A minibinder against a bacterial ribonuclease P protein

The target was the protein component of ribonuclease P from a Deltaproteobacteria bacterium: MPVAVRPRQGLPASCRLRNSREYAQAWRQGQRCNTANFIVIALTGSATGARLGITVSRKVGNAVCRNRLKRWIREFFRVHRVAINSGVDLSIVARPGAAGLVHGQLEQELHEALRRLKVYGDA

The starting design was a helical minibinder of 83 residues: EEESEEERDDKLLRPVIEEAREIIRKGEDSEYARQFLKSAGLYAKIVADDDEVPEELRKEVKKVLKKIRAYRAYLALRRNGYQ

In silico complex, binder last:
């Protein structure tokens, strides 16, 4: 399927963690990094290509805030996916402080988390 | 056909609290256990503080969170070497 540049926030189903079993596998078997505003879990060797699961509890904010954060996290993932090792499942949980982030701060924080998790290529 | 799984905390919550309970029940003291419980505690606190979570579930999560915090405190004392 030809993929033109898709700057939007939607990810194909093949790039998402889809059910409780996939989330559980990542959390039980993956490596984890807790940042000021996120819990980031990475599991290698589970699928072709990188996949993403996002959890934003209602405690983090209202629907507008939660959708904004999900959009920013998906955008971060899309931009960096080419650099992420194949077969990496990422689970990202937003902590309440994430509601106060601007986009650049979110990107920097998640980027550093992925560096610490050593999930970028050439690891 | 699919609801956003990111908006359904049930998919992540149950596996996380079950694994946390297992780690604590076994008395596991490994780097895995320490890191898992740190992340699980952070997530459990978010859910425990969420007034929109059904009360029965919040009570269950609060009970597990209390156990996580107590066990992590115990592990922290051992890590720091205090006698």
């Amino acid at each position: 399927m030809p993929v033109a540049v898709r700057p939007r926030q939607g990810l194909p189903a093949s790039c998402r963690l889809r059910n409780s079993r996939e989330y559980a596998q990542a959390w039980r078997q993956g490596q984890r990094c807790n940042t000021a505003n996120f819990i980031v879990i990475a599991l290698t060797g589970s699928a072709t290509g990188a996949r993403l699961g996002i959890t934003v509890s209602r405690k983090v904010g209202n629907a507008v805030c939660r959708n904004r954060l999900k959009r920013w996290i998906r955008e971060f993932f899309r931009v960096h996916r080419v650099a992420i090792n194949s077969g990496v499942d990422l689970s990202i949980v937003a902590r309440p402080g994430a509601a106060g982030l601007v986009h650049g701060q979110l990107e920097q924080e998640l980027h550093e988390a992925l560096r610490r998790l050593k999930v970028y290529g050439d690891a | 056909e699919e609801e956003s799984e990111e908006e359904r905390d049930d998919k992540l919550l149950r596996p996380v609290i079950e694994e946390a309970r297992e780690i604590i029940r076994k008395g596991e003291d490994s780097e895995y256990a320490r890191q898992f419980l740190k992340s699980a505690g952070l997530y459990a606190k978010i859910v425990a503080d969420d007034d929109e979570v059904p009360e029965e579930l919040r009570k269950e999560v609060k009970k597990v969170l209390k156990k996580i915090r107590a066990y992590r405190a115990y592990l922290a004392l051992r890590r720091n070497g205090y006698q």

The site combined a target helix, bearing Ser20, Tyr23, Ala24, Trp27 and Arg28, with strands bearing Arg32, Asn34, Ile39, Thr55 and Val93. The binder's first helix lay along the target helix, its second crossed the strands, and the acidic loop that followed met target Ser57, Arg58 and Lys59. All structures and binding effects described here were computed, and would need confirmation by experiment. Each candidate was made from the best design so far, called the template, and compared with it.

Mutating lysine 11 to arginine, in the binder's first helix, appeared to impair predicted binding. The lysine had rested against target Asn19 and Ser20, with a hydrogen bond from its backbone to the serine, whereas arginine only grazed Ser20. Binder Leu12 also lost target Thr55. Despite the conserved charge and some new contacts elsewhere, the broader guanidinium group seemed a poorer fit.

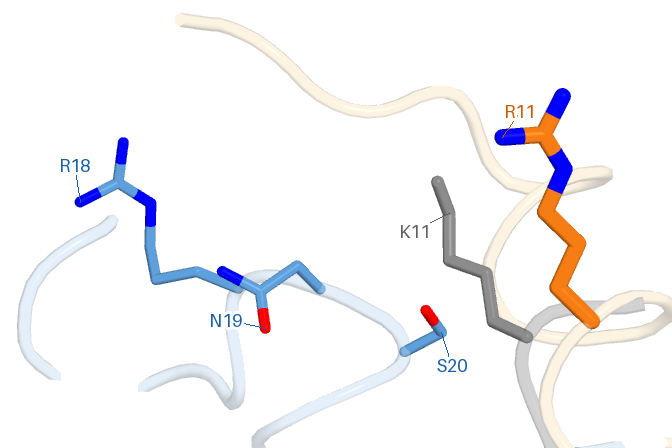
Lysine 11 to arginine, with the old side chain in gray, the new in orange, and target Arg18, Asn19 and Ser20 in blue. Each close-up shows one of several predicted models, with close polar atoms joined by dashes; only those that persist from model to model count as bonds in the text.

With tyrosine 43 changed to leucine in the second helix, modelled recognition of the target improved. Tyrosine had touched target Thr55 and Val93; leucine kept Val93 and met Trp27. A compact aliphatic group probably suited this nonpolar patch better, even though the binder's loop loosened its contact with target Lys59. This candidate became the template.

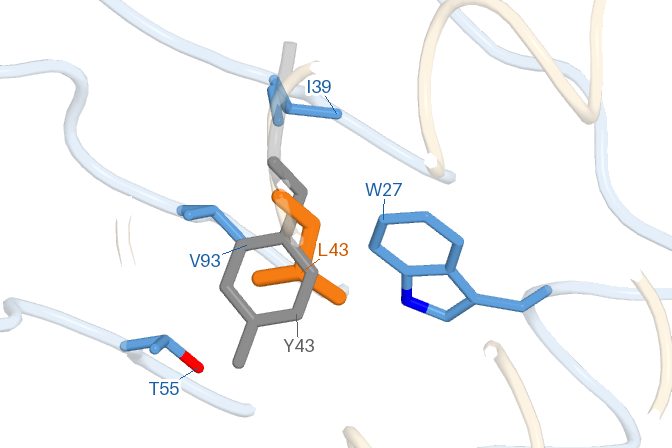
Tyrosine 43 to leucine, with target Trp27, Ile39, Thr55 and Val93.

Predicted affinity for the serine 39 to alanine candidate fell sharply. From the second helix, serine had lain against target Trp27 and hydrogen-bonded to Asn34. The alanine candidate could not be placed reliably on the target. Since only a hydroxyl had been removed, that bond was probably an important anchor.

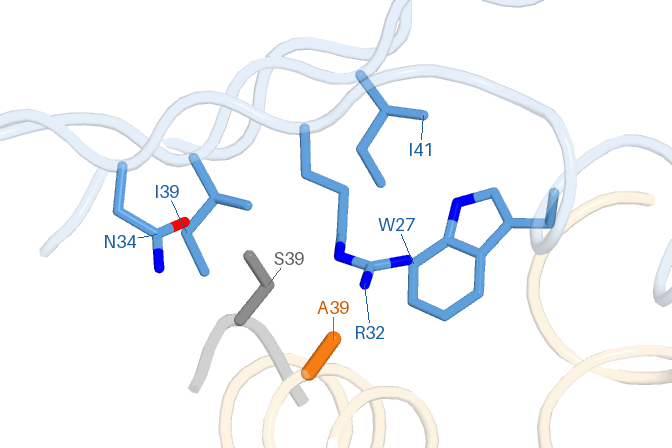
Serine 39 to alanine, with target Trp27, Asn34 and their neighbors.

Against the template, aspartate 51 to glutamate was computed to be about equivalent. This loop aspartate had only brushed target Arg58, and glutamate found no lasting partner, so there was little to gain or lose. Neutral mutations such as this were not carried forward.

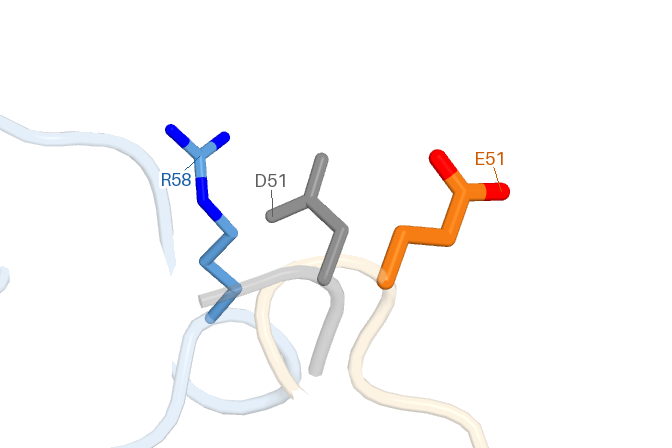
Aspartate 51 to glutamate, with target Arg58.

The aspartate 49 to glutamate candidate behaved as a compromised binder in the predictions. In the same loop, the longer side chain turned a marginal contact with target Lys59 into a salt bridge. The contacts did not explain the decline, although exposed ion pairs often repay little of the cost of ordering and desolvating their side chains.

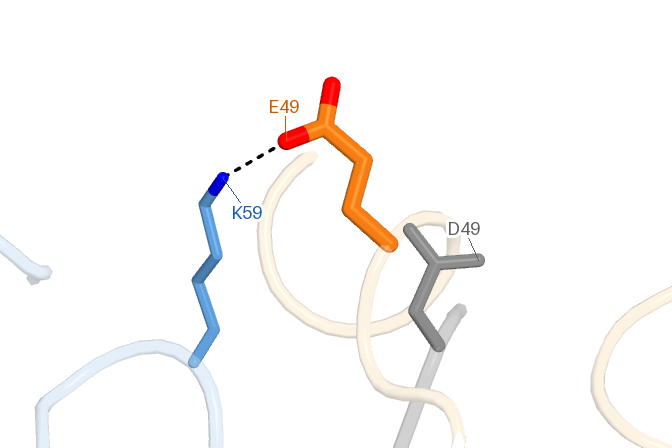
Aspartate 49 to glutamate, with target Lys59.

According to the calculations, glutamate 19 to lysine weakened binding. Both side chains reached from the first helix to target Arg28, but the mutation put a positive charge beside the arginine where a complementary one had been. That probably outweighed a hydrogen bond gained between binder Tyr32 and the same arginine's backbone.

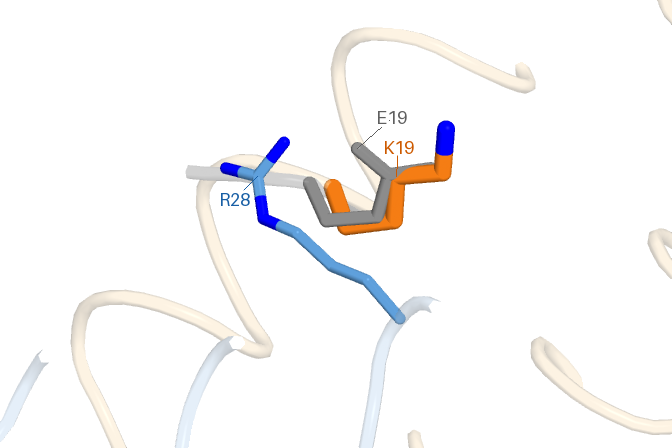
Glutamate 19 to lysine, with target Arg28.

Changing tyrosine 32 to lysine, early in the second helix, appeared to reduce predicted binding. The ring had leaned on target Arg28, while lysine lay against Gln29 instead and hydrogen-bonded to its backbone. The new bond was apparently a poor exchange for contact with Arg28.

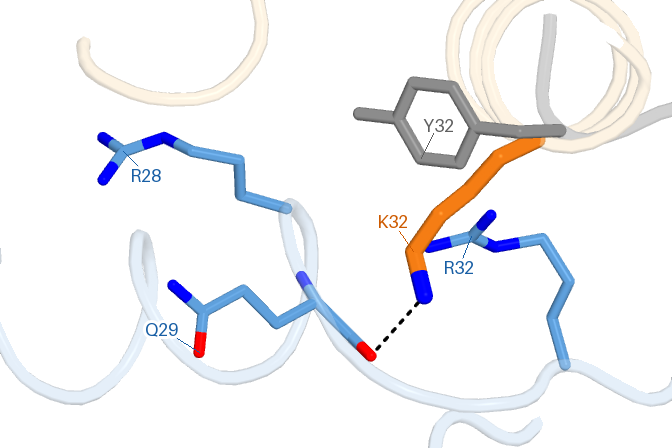
Binder tyrosine 32 to lysine, with target Arg28, Gln29 and Arg32.

In the serine 39 to threonine candidate, modelled recognition was poorer than in the template. Threonine touched target Trp27 and Arg32 but made no hydrogen bond to Asn34, and binder Leu42 and Ile46 lost target Arg95 and Pro96, respectively. A hydroxyl alone thus seemed insufficient: the added methyl group may have kept it from pointing toward its partner.

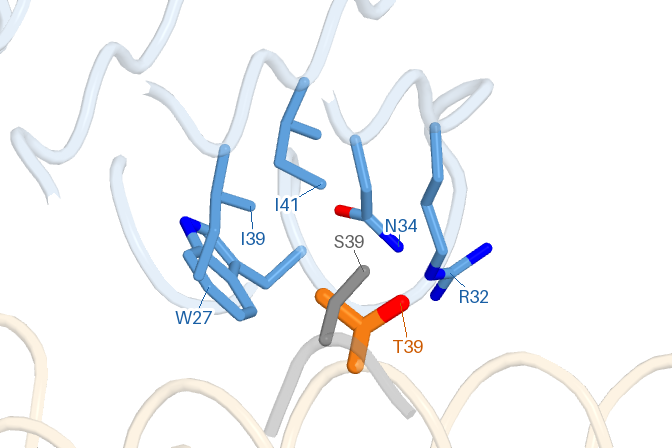
Serine 39 to threonine, with target Trp27, Arg32 and Asn34.

When glutamate 2 to glycine, arginine 8 to lysine and glutamate 19 to valine were combined, predicted affinity dropped steeply, and no dependable complex emerged. In the template, binder Glu2 had no stable partner, Arg8 sat near the like charge of target Lys70, and Glu19 touched target Arg28. Losing the acid at position 19 may have contributed, but the three effects could not be separated.

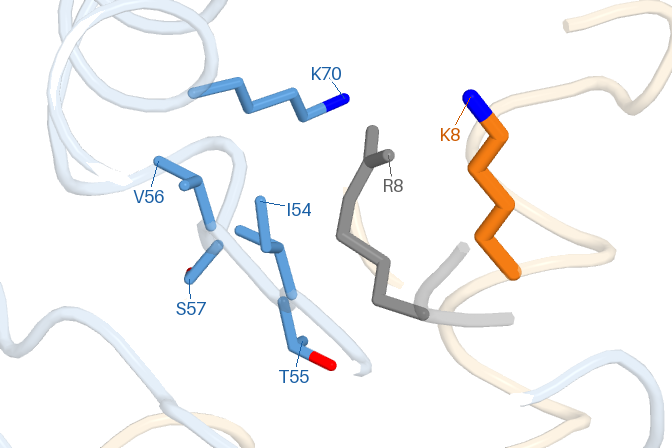
Arginine 8 to lysine, with target Ile54 through Ser57 and Lys70.

Compared with the template, valine 16 to alanine was predicted to bind far more weakly. Valine had reached from the first helix to the indole of target Trp27, and with alanine the binder's placement became uncertain. The shorter side chain presumably left part of that nonpolar surface uncovered.

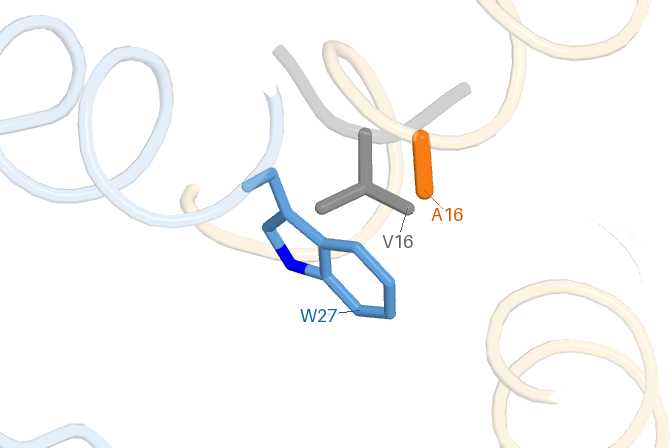
Valine 16 to alanine, with target Trp27.

The glutamate 6 to glycine candidate behaved much like the template in the predictions. Near the start of the first helix, the glutamate had only skimmed target Arg16 and Arg74, and glycine made no persistent contact. Mere proximity to opposite charges seemed to be worth little.

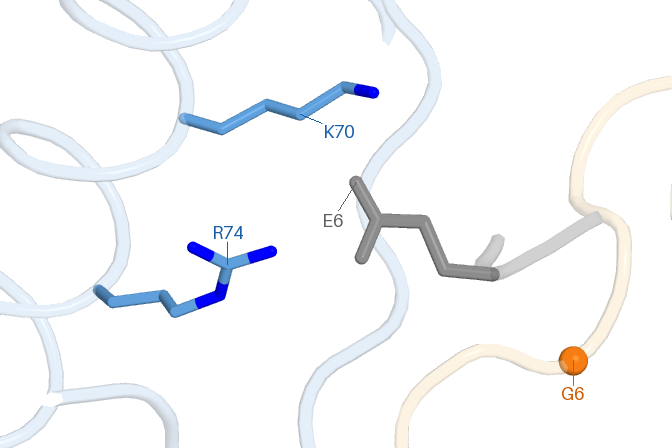
Glutamate 6 to glycine, with target Lys70 and Arg74.

In the calculations, glutamate 3 to leucine severely compromised binding. The glutamate, in the binder's amino-terminal tail, had lacked a regular partner. Leucine found target Tyr23, and binder Glu1 engaged target Ile54 and Arg74. However, binder Leu12 lost that same tyrosine, and binder Lys11 lost its contact with target Arg18 and its hydrogen bond to Ser20. The tail may have competed with the first helix for the same surface.

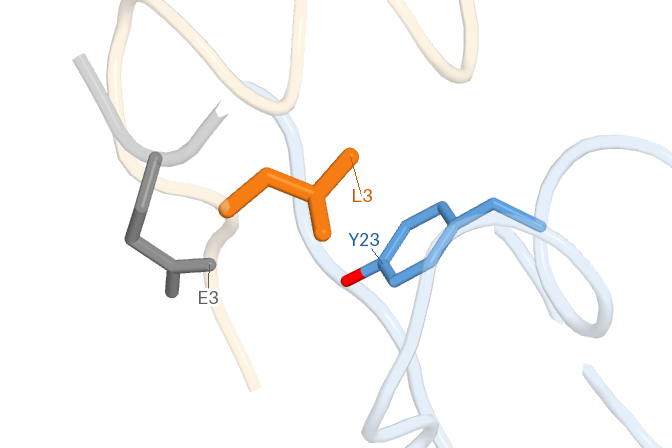
Glutamate 3 to leucine beside target Tyr23, with the old binder superimposed on the new arrangement.

Mutating proline 15 to phenylalanine appeared to improve predicted binding. Proline had touched target Ser20 and Ala24; phenylalanine lay against Ala24 and Arg28, and the binder shifted. Its Lys11 gave up hydrogen bonds to target Arg18 and Ser20, while its Glu3 bonded to that serine and its Arg8 settled against it. The larger nonpolar surface, the removal of a proline from the first helix, or both could have helped. This candidate became the template.

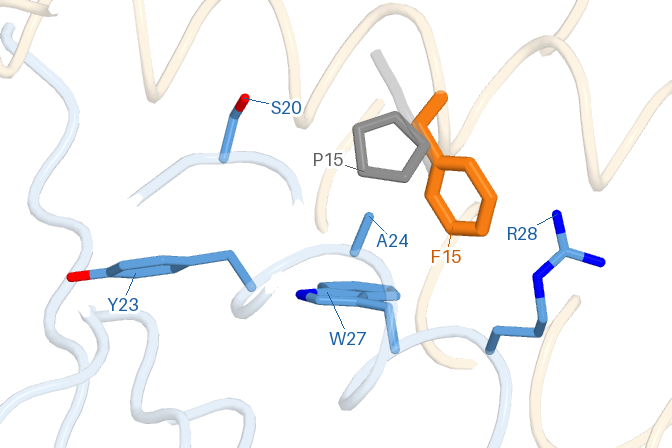
Proline 15 to phenylalanine, with target Ser20, Tyr23, Ala24, Trp27 and Arg28.

With lysine 11 changed to glutamate, modelled recognition was far poorer. Lysine had still rested on target Ser20, whereas the mutant had no well-defined binding arrangement. Since arginine had also fared worse here, the preference probably involved the shape of lysine and was not simply a matter of charge.

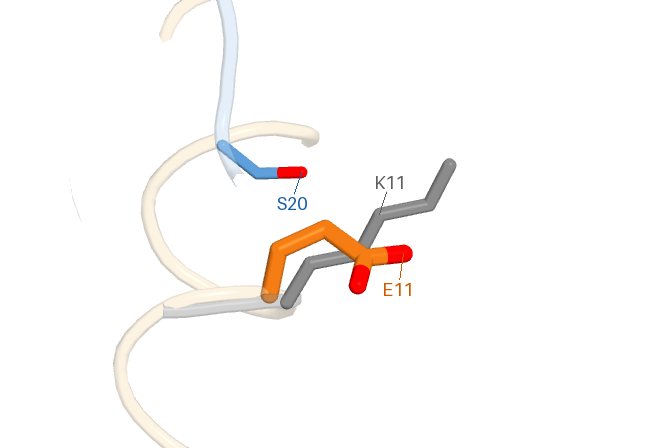
Lysine 11 to glutamate beside target Ser20, with the candidate superimposed on the template's arrangement.

Predicted affinity for a candidate combining serine 39 to phenylalanine, leucine 42 to alanine and glutamate 52 to lysine went down. Phenylalanine added contacts with target Ile39 and Ile41 but forfeited the bond to Asn34, and binder Phe36 lost target Trp27 and Arg32. Alanine kept little of leucine's contact with target Asn34, Ile39 and Arg95. Lysine bonded to target Arg58 through its own backbone but could not preserve the salt bridge. Any of these losses might have been responsible.

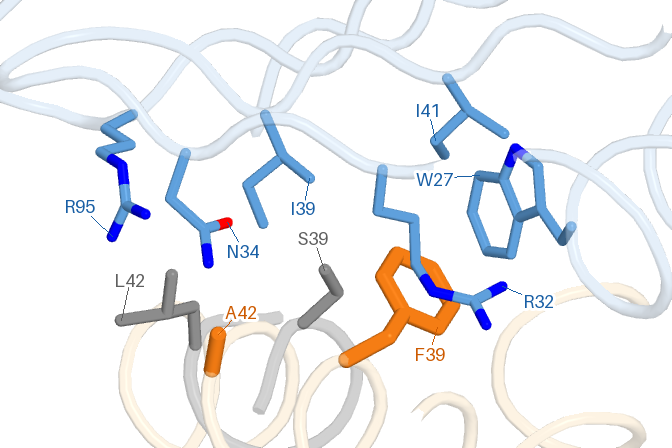
Serine 39 to phenylalanine and leucine 42 to alanine, with target Trp27, Arg32, Asn34, Ile39, Ile41 and Arg95.

Set against the template, lysine 38 to glutamine gave roughly equal computed binding. Both residues, on the second helix, made only glancing contact with target Asn34, suggesting that the charge mattered little at this edge of the interface.

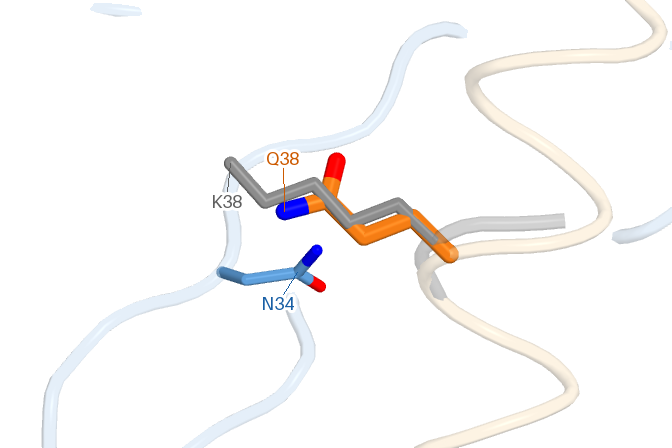
Lysine 38 to glutamine, with target Asn34.

The tyrosine 32 to arginine candidate behaved as an improved binder in the predictions and became the template. Where the ring had rested on target Arg28, arginine hydrogen-bonded to that residue's backbone. Lysine, with the same charge, had bonded to target Gln29 instead and fared worse, so the reach and geometry of the guanidinium group were the likelier cause. A backbone carbonyl can accept such a bond even when its own side chain is positive.

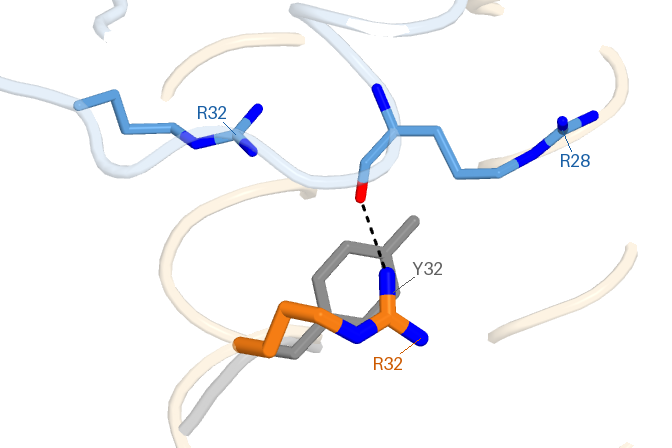
Binder tyrosine 32 to arginine, with target Arg28 and Arg32.

Together, aspartate 9 to asparagine, valine 47 to phenylalanine and arginine 72 to methionine boosted computed binding, and all three entered the template. Late in the second helix, valine had scarcely reached target Ser57, whereas phenylalanine covered both Thr55 and Ser57. Binder position 9 stayed marginal to target Thr55, and position 72, in the third helix, stayed out of contact. Elsewhere, binder Arg32 gained a bond to the backbone of target Gln29. The new ring was the most visible explanation, but it was not tested alone.

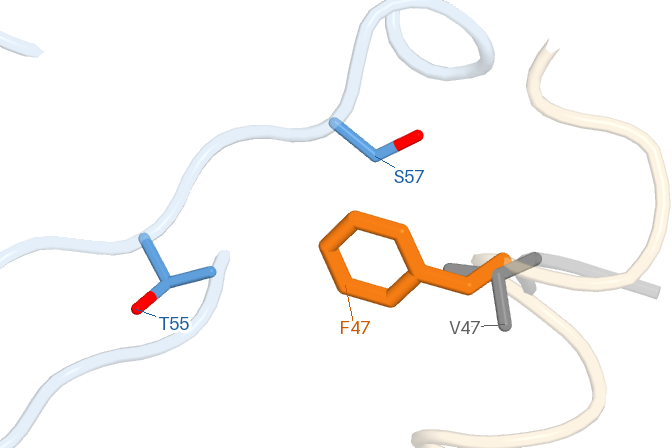
Valine 47 to phenylalanine, with target Thr55 and Ser57.

Changing glycine 81 to proline appeared to have essentially no effect on predicted binding. Neither residue, in the binder's carboxy-terminal tail, held any lasting contact with the target, which probably explained why a stiffer backbone was tolerated.

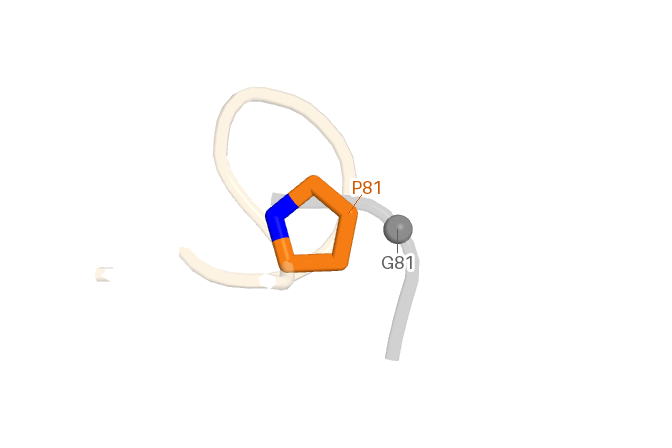
Glycine 81 to proline, with no target residue near enough to be drawn.

The best design came from the candidate that introduced Asn9, Phe47 and Met72, and it retained Leu43, Phe15 and Arg32 from earlier templates. It was predicted to bind far better than the starting design, with a confidently modelled interface.

Its sequence was: EEESEEERNDKLLRFVIEEAREIIRKGEDSERARQFLKSAGLLAKIFADDDEVPEELRKEVKKVLKKIRAYMAYLALRRNGYQ

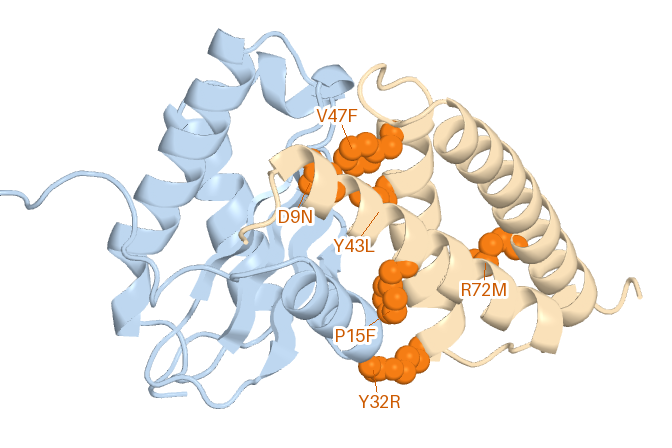
The final complex, with the target in pale blue, the binder in pale orange, and side chains that differ from the start as orange spheres.

The predictions favored a binder that surrounded target Trp27 with nonpolar side chains, here Leu12, Val16, Phe36 and Leu43. Position 16 needed more bulk than alanine, and position 43 did better with leucine than tyrosine. Within this patch they favored a small, unbranched serine at binder position 39, hydrogen-bonded to target Asn34. Binder Phe15 extended the covered surface over target Ala24 and Arg28, binder Leu42 and Ile46 lay against target Arg95, and binder Phe47, on less direct evidence, suited target Thr55 and Ser57.

Around that center, the predictions favored lysine at binder position 11, glutamate at 19 facing target Arg28, and arginine at 32 bonding to the target backbone. The best design also kept an acidic loop against target Arg58 and Lys59, with aspartate preferred to glutamate at position 49. The changes to avoid were reversing the charge at binder position 11 or 19, replacing Ser39, trimming Val16, and placing leucine at position 3. Added contacts did not by themselves raise predicted affinity, particularly when established ones were lost in exchange.